Mutations in a minibinder designed against an actinomycete inorganic pyrophosphatase

A phenylalanine set between a proline and a lysine in a surface loop was the most distinctive residue of the site on the target, an inorganic pyrophosphatase from Actinomycetes. The starting design was a helical minibinder of 83 residues. All structures and changes in binding were computed rather than measured.

Target sequence: MTSSPDFWRALDQLVDDCPLVVDRPRGMPHPRIAAYVYPLDYGYLDGSHGGDGQGVDVWLGSGGPRVTGVLATVDPFKRDAEVKVLIGCTPDDVRLITEFYAPQPQQFLHVARPTAV

Starting binder: GNSRDFYERQLRRYIRMLRPFLEDGKRSGELTEEEIRELERAIREFEDILAKLRSGEIDEEELYRALEGSPFSEFYEEFFDDL

Initially, the binder's first and third helices met target Phe77, its fourth helix lay against target Arg32 and Lys78, and its tail reached target His30 and Tyr38. Mutations always refer to the binder, and each variant was compared with the parent sequence, the best design up to that point.

Tyr64→Val + Asp81→Leu rendered the binder less sticky toward the target in the prediction. Tyr64, in the third helix, had hydrogen-bonded to the backbone of target Pro76, which valine's side chain cannot do, and the backbone of Asp81 had bonded to target His30. No reliable pose emerged, and the parent was kept.

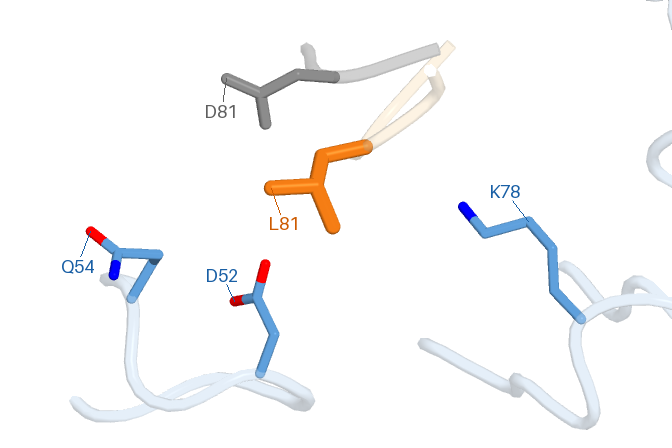
Asp81→Leu near target Asp52, Gln54 and Lys78, with the old side chain gray, the new one orange and target residues blue. These views use one predicted model apiece and draw its polar contacts as dashes; some don't hold up in repeat predictions, and the text doesn't count them.

Gln10→Glu + Tyr14→Gln + Phe79→Arg + Leu83→Lys was expected to lower affinity, and the binder could not be placed with confidence. Leu83 had nestled among target His30, Tyr36 and Phe100, and Phe79 against target Arg32. Putting lysine among rings and arginine beside arginine may have been costly.

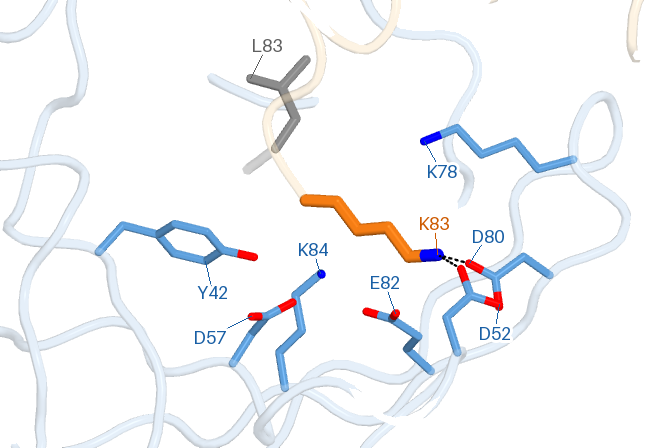
Leu83→Lys near target Tyr42, Asp80, Glu82 and Lys84.

With Gln10→Asp + Asp82→Phe, predicted binding decreased relative to the parent sequence. Gln10 had rested on target Pro76 and Phe77, a poor setting for a short acid, while Asp82 had formed a salt bridge with target Arg24. The new pose was too uncertain to interpret.

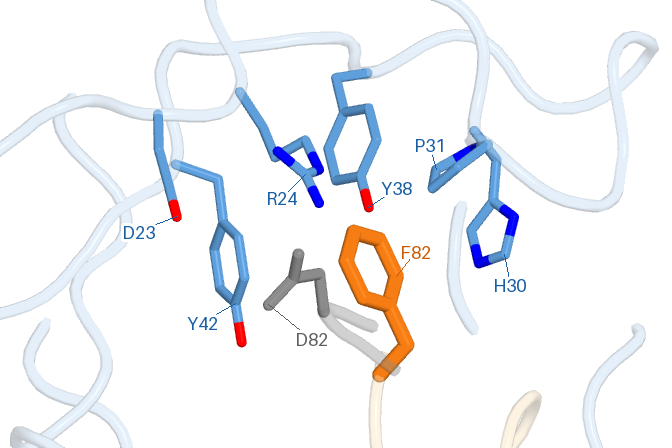
Asp82→Phe near target Asp23, Arg24 and Tyr38.

Gln10→Trp + Leu11→Ile + Met17→Arg + Phe21→Glu made the modelled binder less sticky. These first-helix positions had covered target Phe77, Tyr36, Pro105 and Arg32. Added bulk and charge may have disrupted that face, but no dependable complex was available to show how.

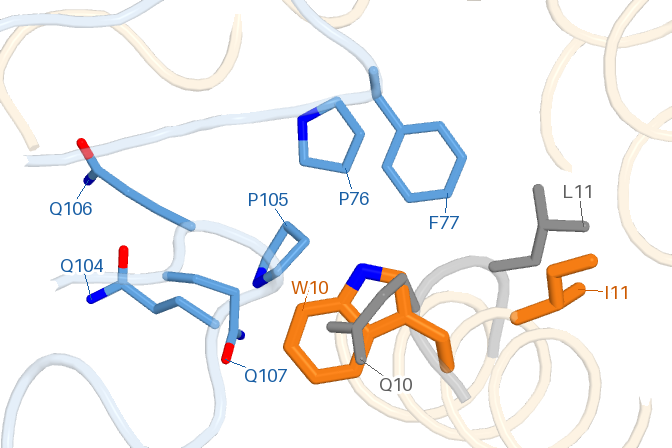
Gln10→Trp + Leu11→Ile near target Pro76, Phe77 and Gln107.

Arg13→Lys + Leu67→Val + Glu77→His was expected to raise affinity. Lys13 kept arginine's contacts along target Pro103 to Pro105 and added a hydrogen bond to the backbone of target Ala102. Val67 still touched target Phe77, and binder His77 gained a hydrogen bond to target Lys78. The added bonds may have helped, and all three mutations were carried forward.

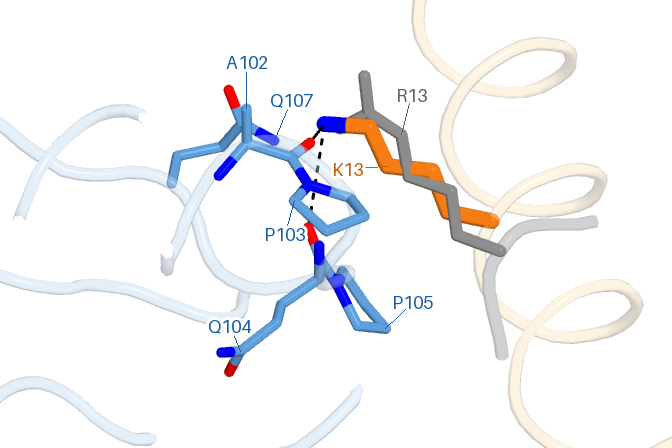
Arg13→Lys beside target Ala102, Pro103, Gln104 and Pro105.

With Gln10→Met + Pro20→Leu, computed binding increased. Met10 traded glutamine's hydrogen bonds for packing across target Pro76, Phe77, Pro105 and Gln107. Leu20 reached target Ile33 and Tyr36, where proline had made no lasting contact. Both plausibly covered more nonpolar surface, and leucine also suits a helix better. This variant became the parent sequence.

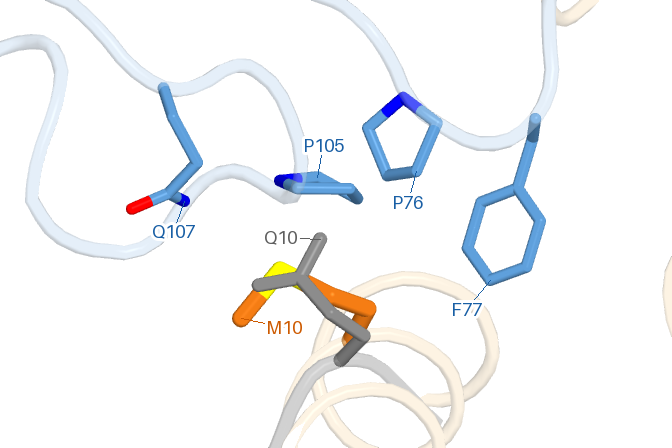
Gln10→Met among target Pro76, Phe77, Pro105 and Gln107.

Tyr14→Ser + Phe79→Gln left the binder less sticky in the model and was dropped. The binder's rings had rested on target Phe77 and Arg32, respectively, whereas the smaller polar replacements only grazed them. Binder Leu63 also lost touch with target Phe77, so reduced packing was a likely cause.

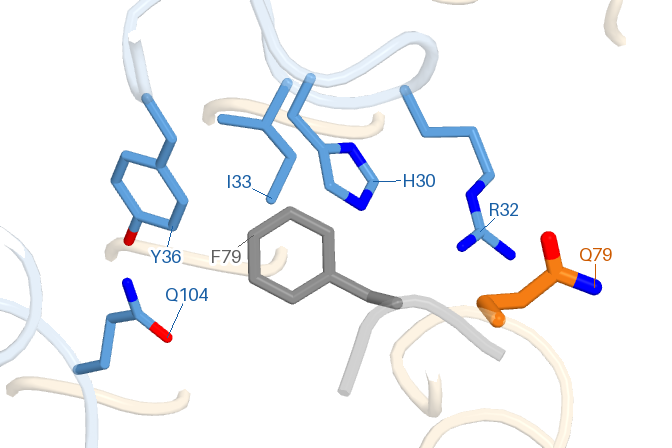
Phe79→Gln near target His30, Arg32 and Ile33.

Leu11→Pro + Phe21→Met was expected to lower affinity sharply. Phe21 had lain against target Arg32 and Ile33, but methionine merely brushed the arginine. Pro11 did contact target Phe77, although a proline, lacking a backbone hydrogen-bond donor, may have strained the first helix.

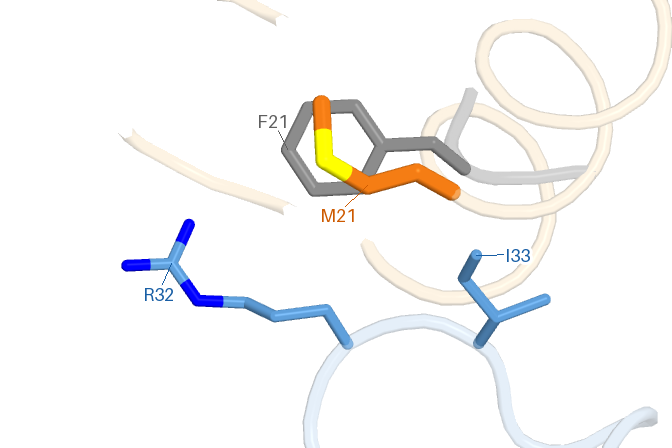
Phe21→Met beside target Arg32 and Ile33.

With Phe75→Thr + Tyr76→Lys + Phe80→Trp + Asp81→Asn, predicted binding decreased. Binder position 75 stayed off the interface. Lys76 lost tyrosine's contacts with target Asp75 and Lys78, and Asn81 gave up a salt bridge to that lysine. New packing by Trp80 on target Lys78 and a backbone bond from Asn81 to target His30 apparently did not compensate.

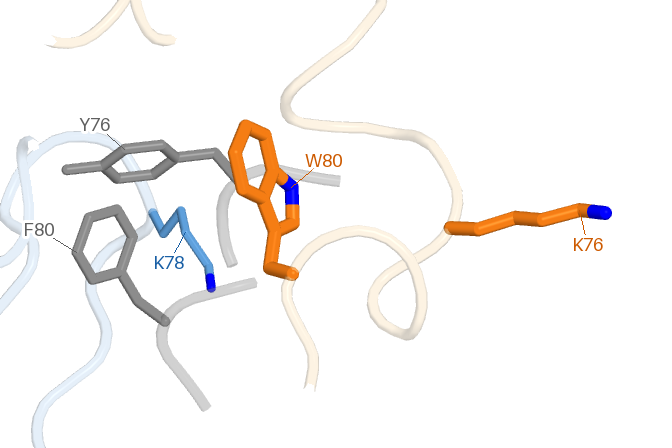
Tyr76→Lys + Phe80→Trp near target Lys78, with the old binder laid onto the new pose.

Tyr14→Ser + Glu62→Gln + Tyr64→Met + Asp81→Lys rendered the modelled binder stickier. Met64 packed against target Pro76 and Phe77, and binder Phe72 joined it on that ring. Lys81 bonded through its backbone to target His30 and removed an acid near target Asp52, which may have eased repulsion. Gln62 made no persistent contact. Ser14 again barely reached the target, so losing that tyrosine was tolerable in this combination. All four mutations were adopted.

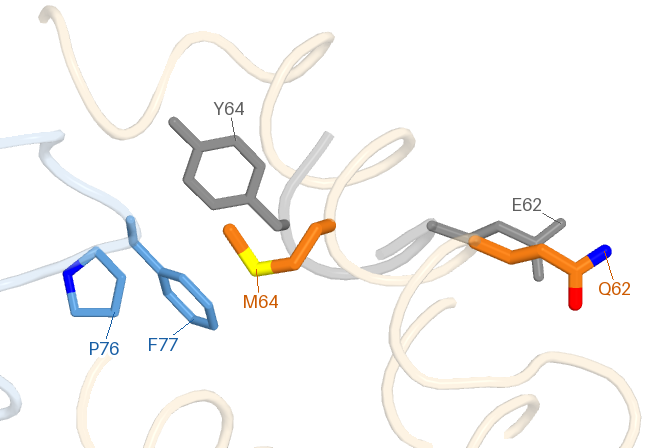
Tyr64→Met + Glu62→Gln with target Pro76 and Phe77, the old binder laid onto the new pose.

Phe6→His + Phe21→Trp + Glu30→Tyr + Leu83→Met was expected to lower affinity greatly, and gave no trustworthy pose. Phe6 had touched target Pro76 and Gln107, Phe21 and Glu30 had engaged target Arg32 through packing and a salt bridge, and Leu83 had sat among the target's rings. Their separate effects could not be resolved.

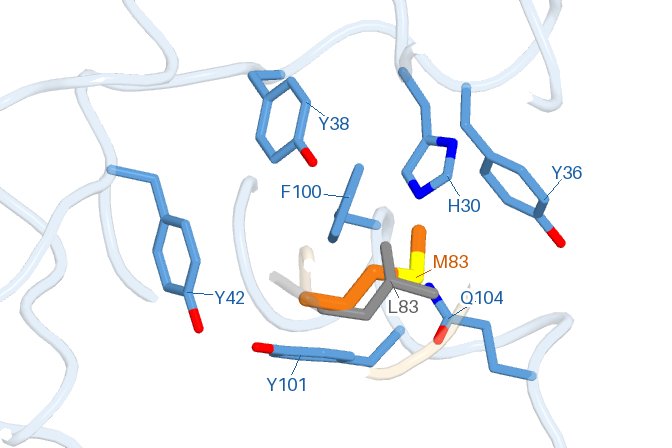
Leu83→Met among target His30, Tyr36, Tyr38 and Phe100.

With Phe6→Asn + Arg16→Phe + Asp82→Trp, computed binding decreased steeply, and the binder's placement was uncertain. Arg16 had hardly touched the target, but Phe6 had supplied packing and Asp82 the bridge to target Arg24. Like phenylalanine earlier, tryptophan may have been too bulky at binder position 82.

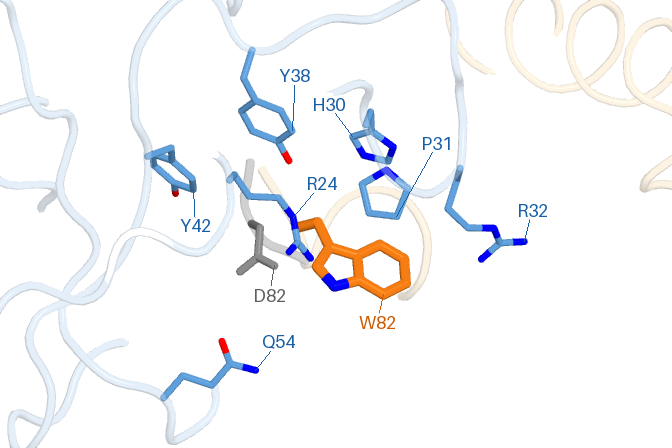
Asp82→Trp near target Arg24, His30 and Tyr38.

Asp24→Ile + Leu63→Phe + Lys81→Tyr made the binder far less sticky in the prediction. It adopted a different pose, in which Ile24 met target Tyr36 instead of hydrogen-bonding to the backbone of target Ala34. Phe63 lost leucine's contact with target Phe77, and Tyr81 lost the bond to target His30. These losses could have been causes or consequences of the shift.

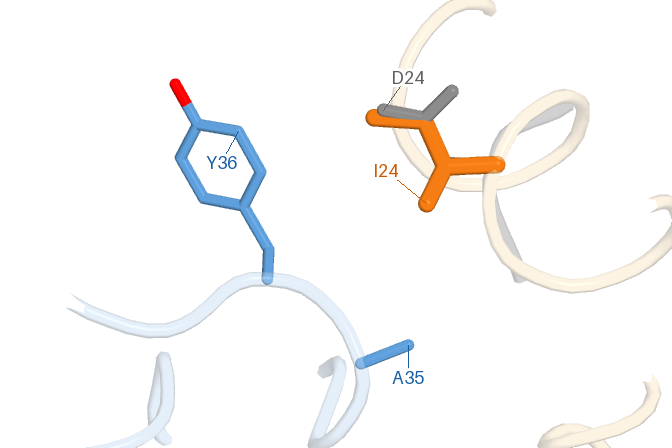
Asp24→Ile near target Ala35 and Tyr36, with the old binder laid onto the new pose.

Met17→Gln + Asp82→Gly was expected to raise affinity. Gln17 preserved methionine's packing on target Ile33, Tyr36 and Pro105 while adding hydrogen bonds to target Tyr36 and Lys78. Gly82 kept the backbone bond to target Tyr38. It surrendered the salt bridge to target Arg24, but perhaps relieved repulsion from target Asp23 and Asp57. The pair entered the parent sequence.

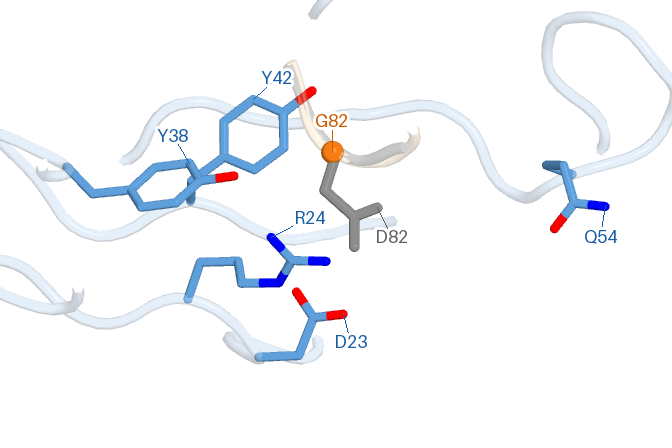
Asp82→Gly near target Asp23, Arg24 and Tyr38.

With Leu11→Ala + Phe21→Leu + Phe79→Tyr, predicted binding stayed about level. Leu21 retained contact with target Arg32 and Ile33, and Tyr79 kept a ring on that arginine. Ala11 scarcely reached target Phe77, a loss perhaps offset by new packing there from binder Phe46. The parent was retained.

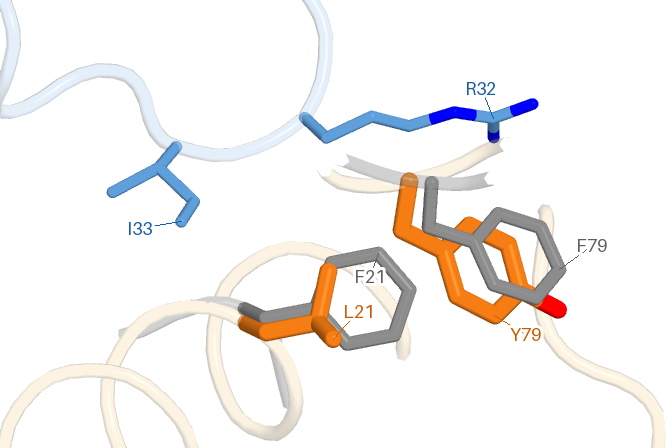
Phe21→Leu + Phe79→Tyr beside target Arg32 and Ile33.

Tyr7→Glu + Glu30→Pro + Phe79→Leu + Lys81→His rendered the modelled binder much less sticky. Glu7 largely lost tyrosine's packing on target Phe77, and Leu79 moved from target Arg32 to Ile33. Pro30 touched the arginine and His81 kept the backbone bond to target His30, but binder Asp24 lost its bond to target Ala34. Removing the two rings may have contributed.

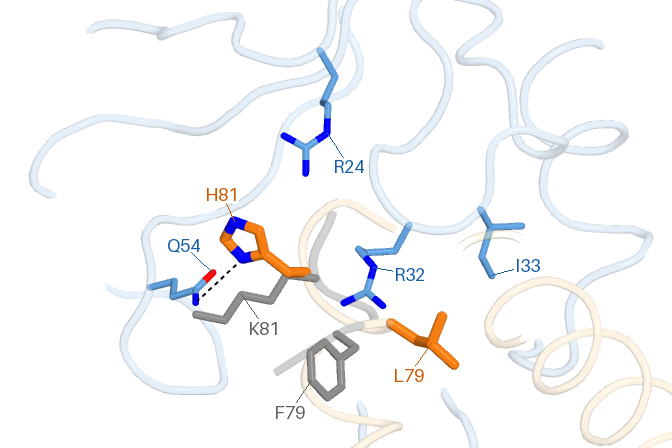
Lys81→His + Phe79→Leu near target Arg24, Arg32, Ile33 and Gln54.

Ala42→Ile + Tyr76→Ala was expected to raise affinity, and both mutations were kept. Position 42, in the binder's second helix, made no lasting target contact before or after. Ala76 still touched target Lys78, while binder Ser73 newly packed against that lysine and bonded to its backbone. The smaller side chain may have let the fourth helix settle closer, although an internal effect of Ile42 could not be excluded.

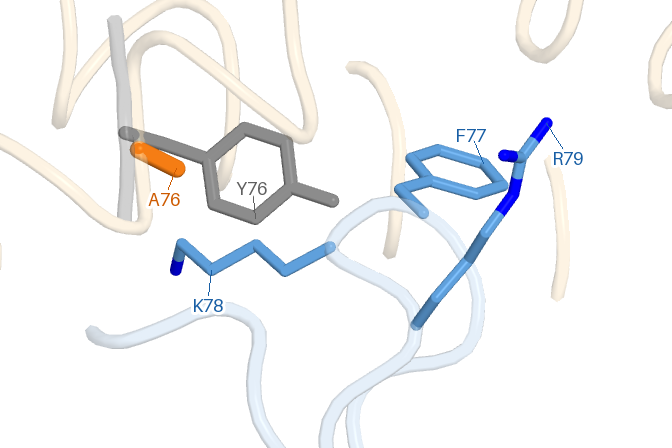
Tyr76→Ala beside target Phe77, Lys78 and Arg79.

That variant was the best overall, with a confidently modelled interface and predicted binding far better than that of the starting design.

Final binder: GNSRDFYERMLRKSIRQLRLFLEDGKRSGELTEEEIRELERIIREFEDILAKLRSGEIDEEQLMRAVEGSPFSEFAHEFFKGL

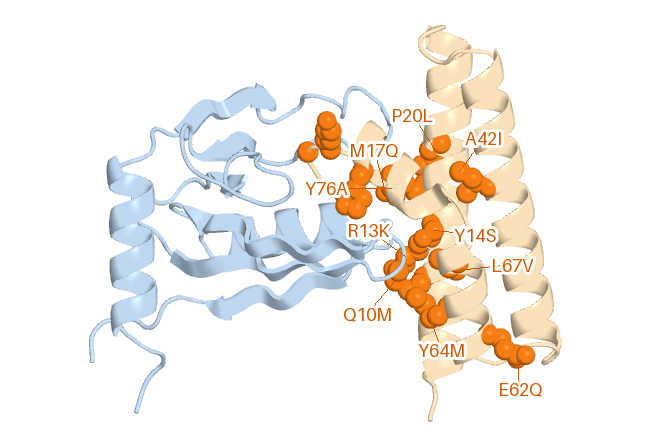
The whole final complex, with the target pale blue, the binder pale orange and side chains that differ from the start as orange spheres.

The predictions favored surrounding target Phe77 with nonpolar side chains, supplied by binder Tyr7, Met10, Leu11, Leu63, Met64, Val67 and Phe72. Around target Arg32 and Ile33, they favored leucine at binder position 20, phenylalanine or leucine at 21 and an aromatic ring at 79. Polar groups suited places with hydrogen-bond partners: binder Lys13 and Asp24 at the backbone of target Ala102 and Ala34, and binder Gln17 at target Tyr36 and Lys78. A small residue at binder position 76 accompanied new contact with target Lys78. The tail fared best with Lys81, Gly82 and Leu83, which bonded through their backbone while the leucine sat among the target's rings.

The predictions disfavored variants with acids at binder positions 7 or 10, proline at 11, large rings at 82, or replacements for Phe6 or Leu83. Because every variant combined mutations, these preferences remained inferences rather than isolated effects.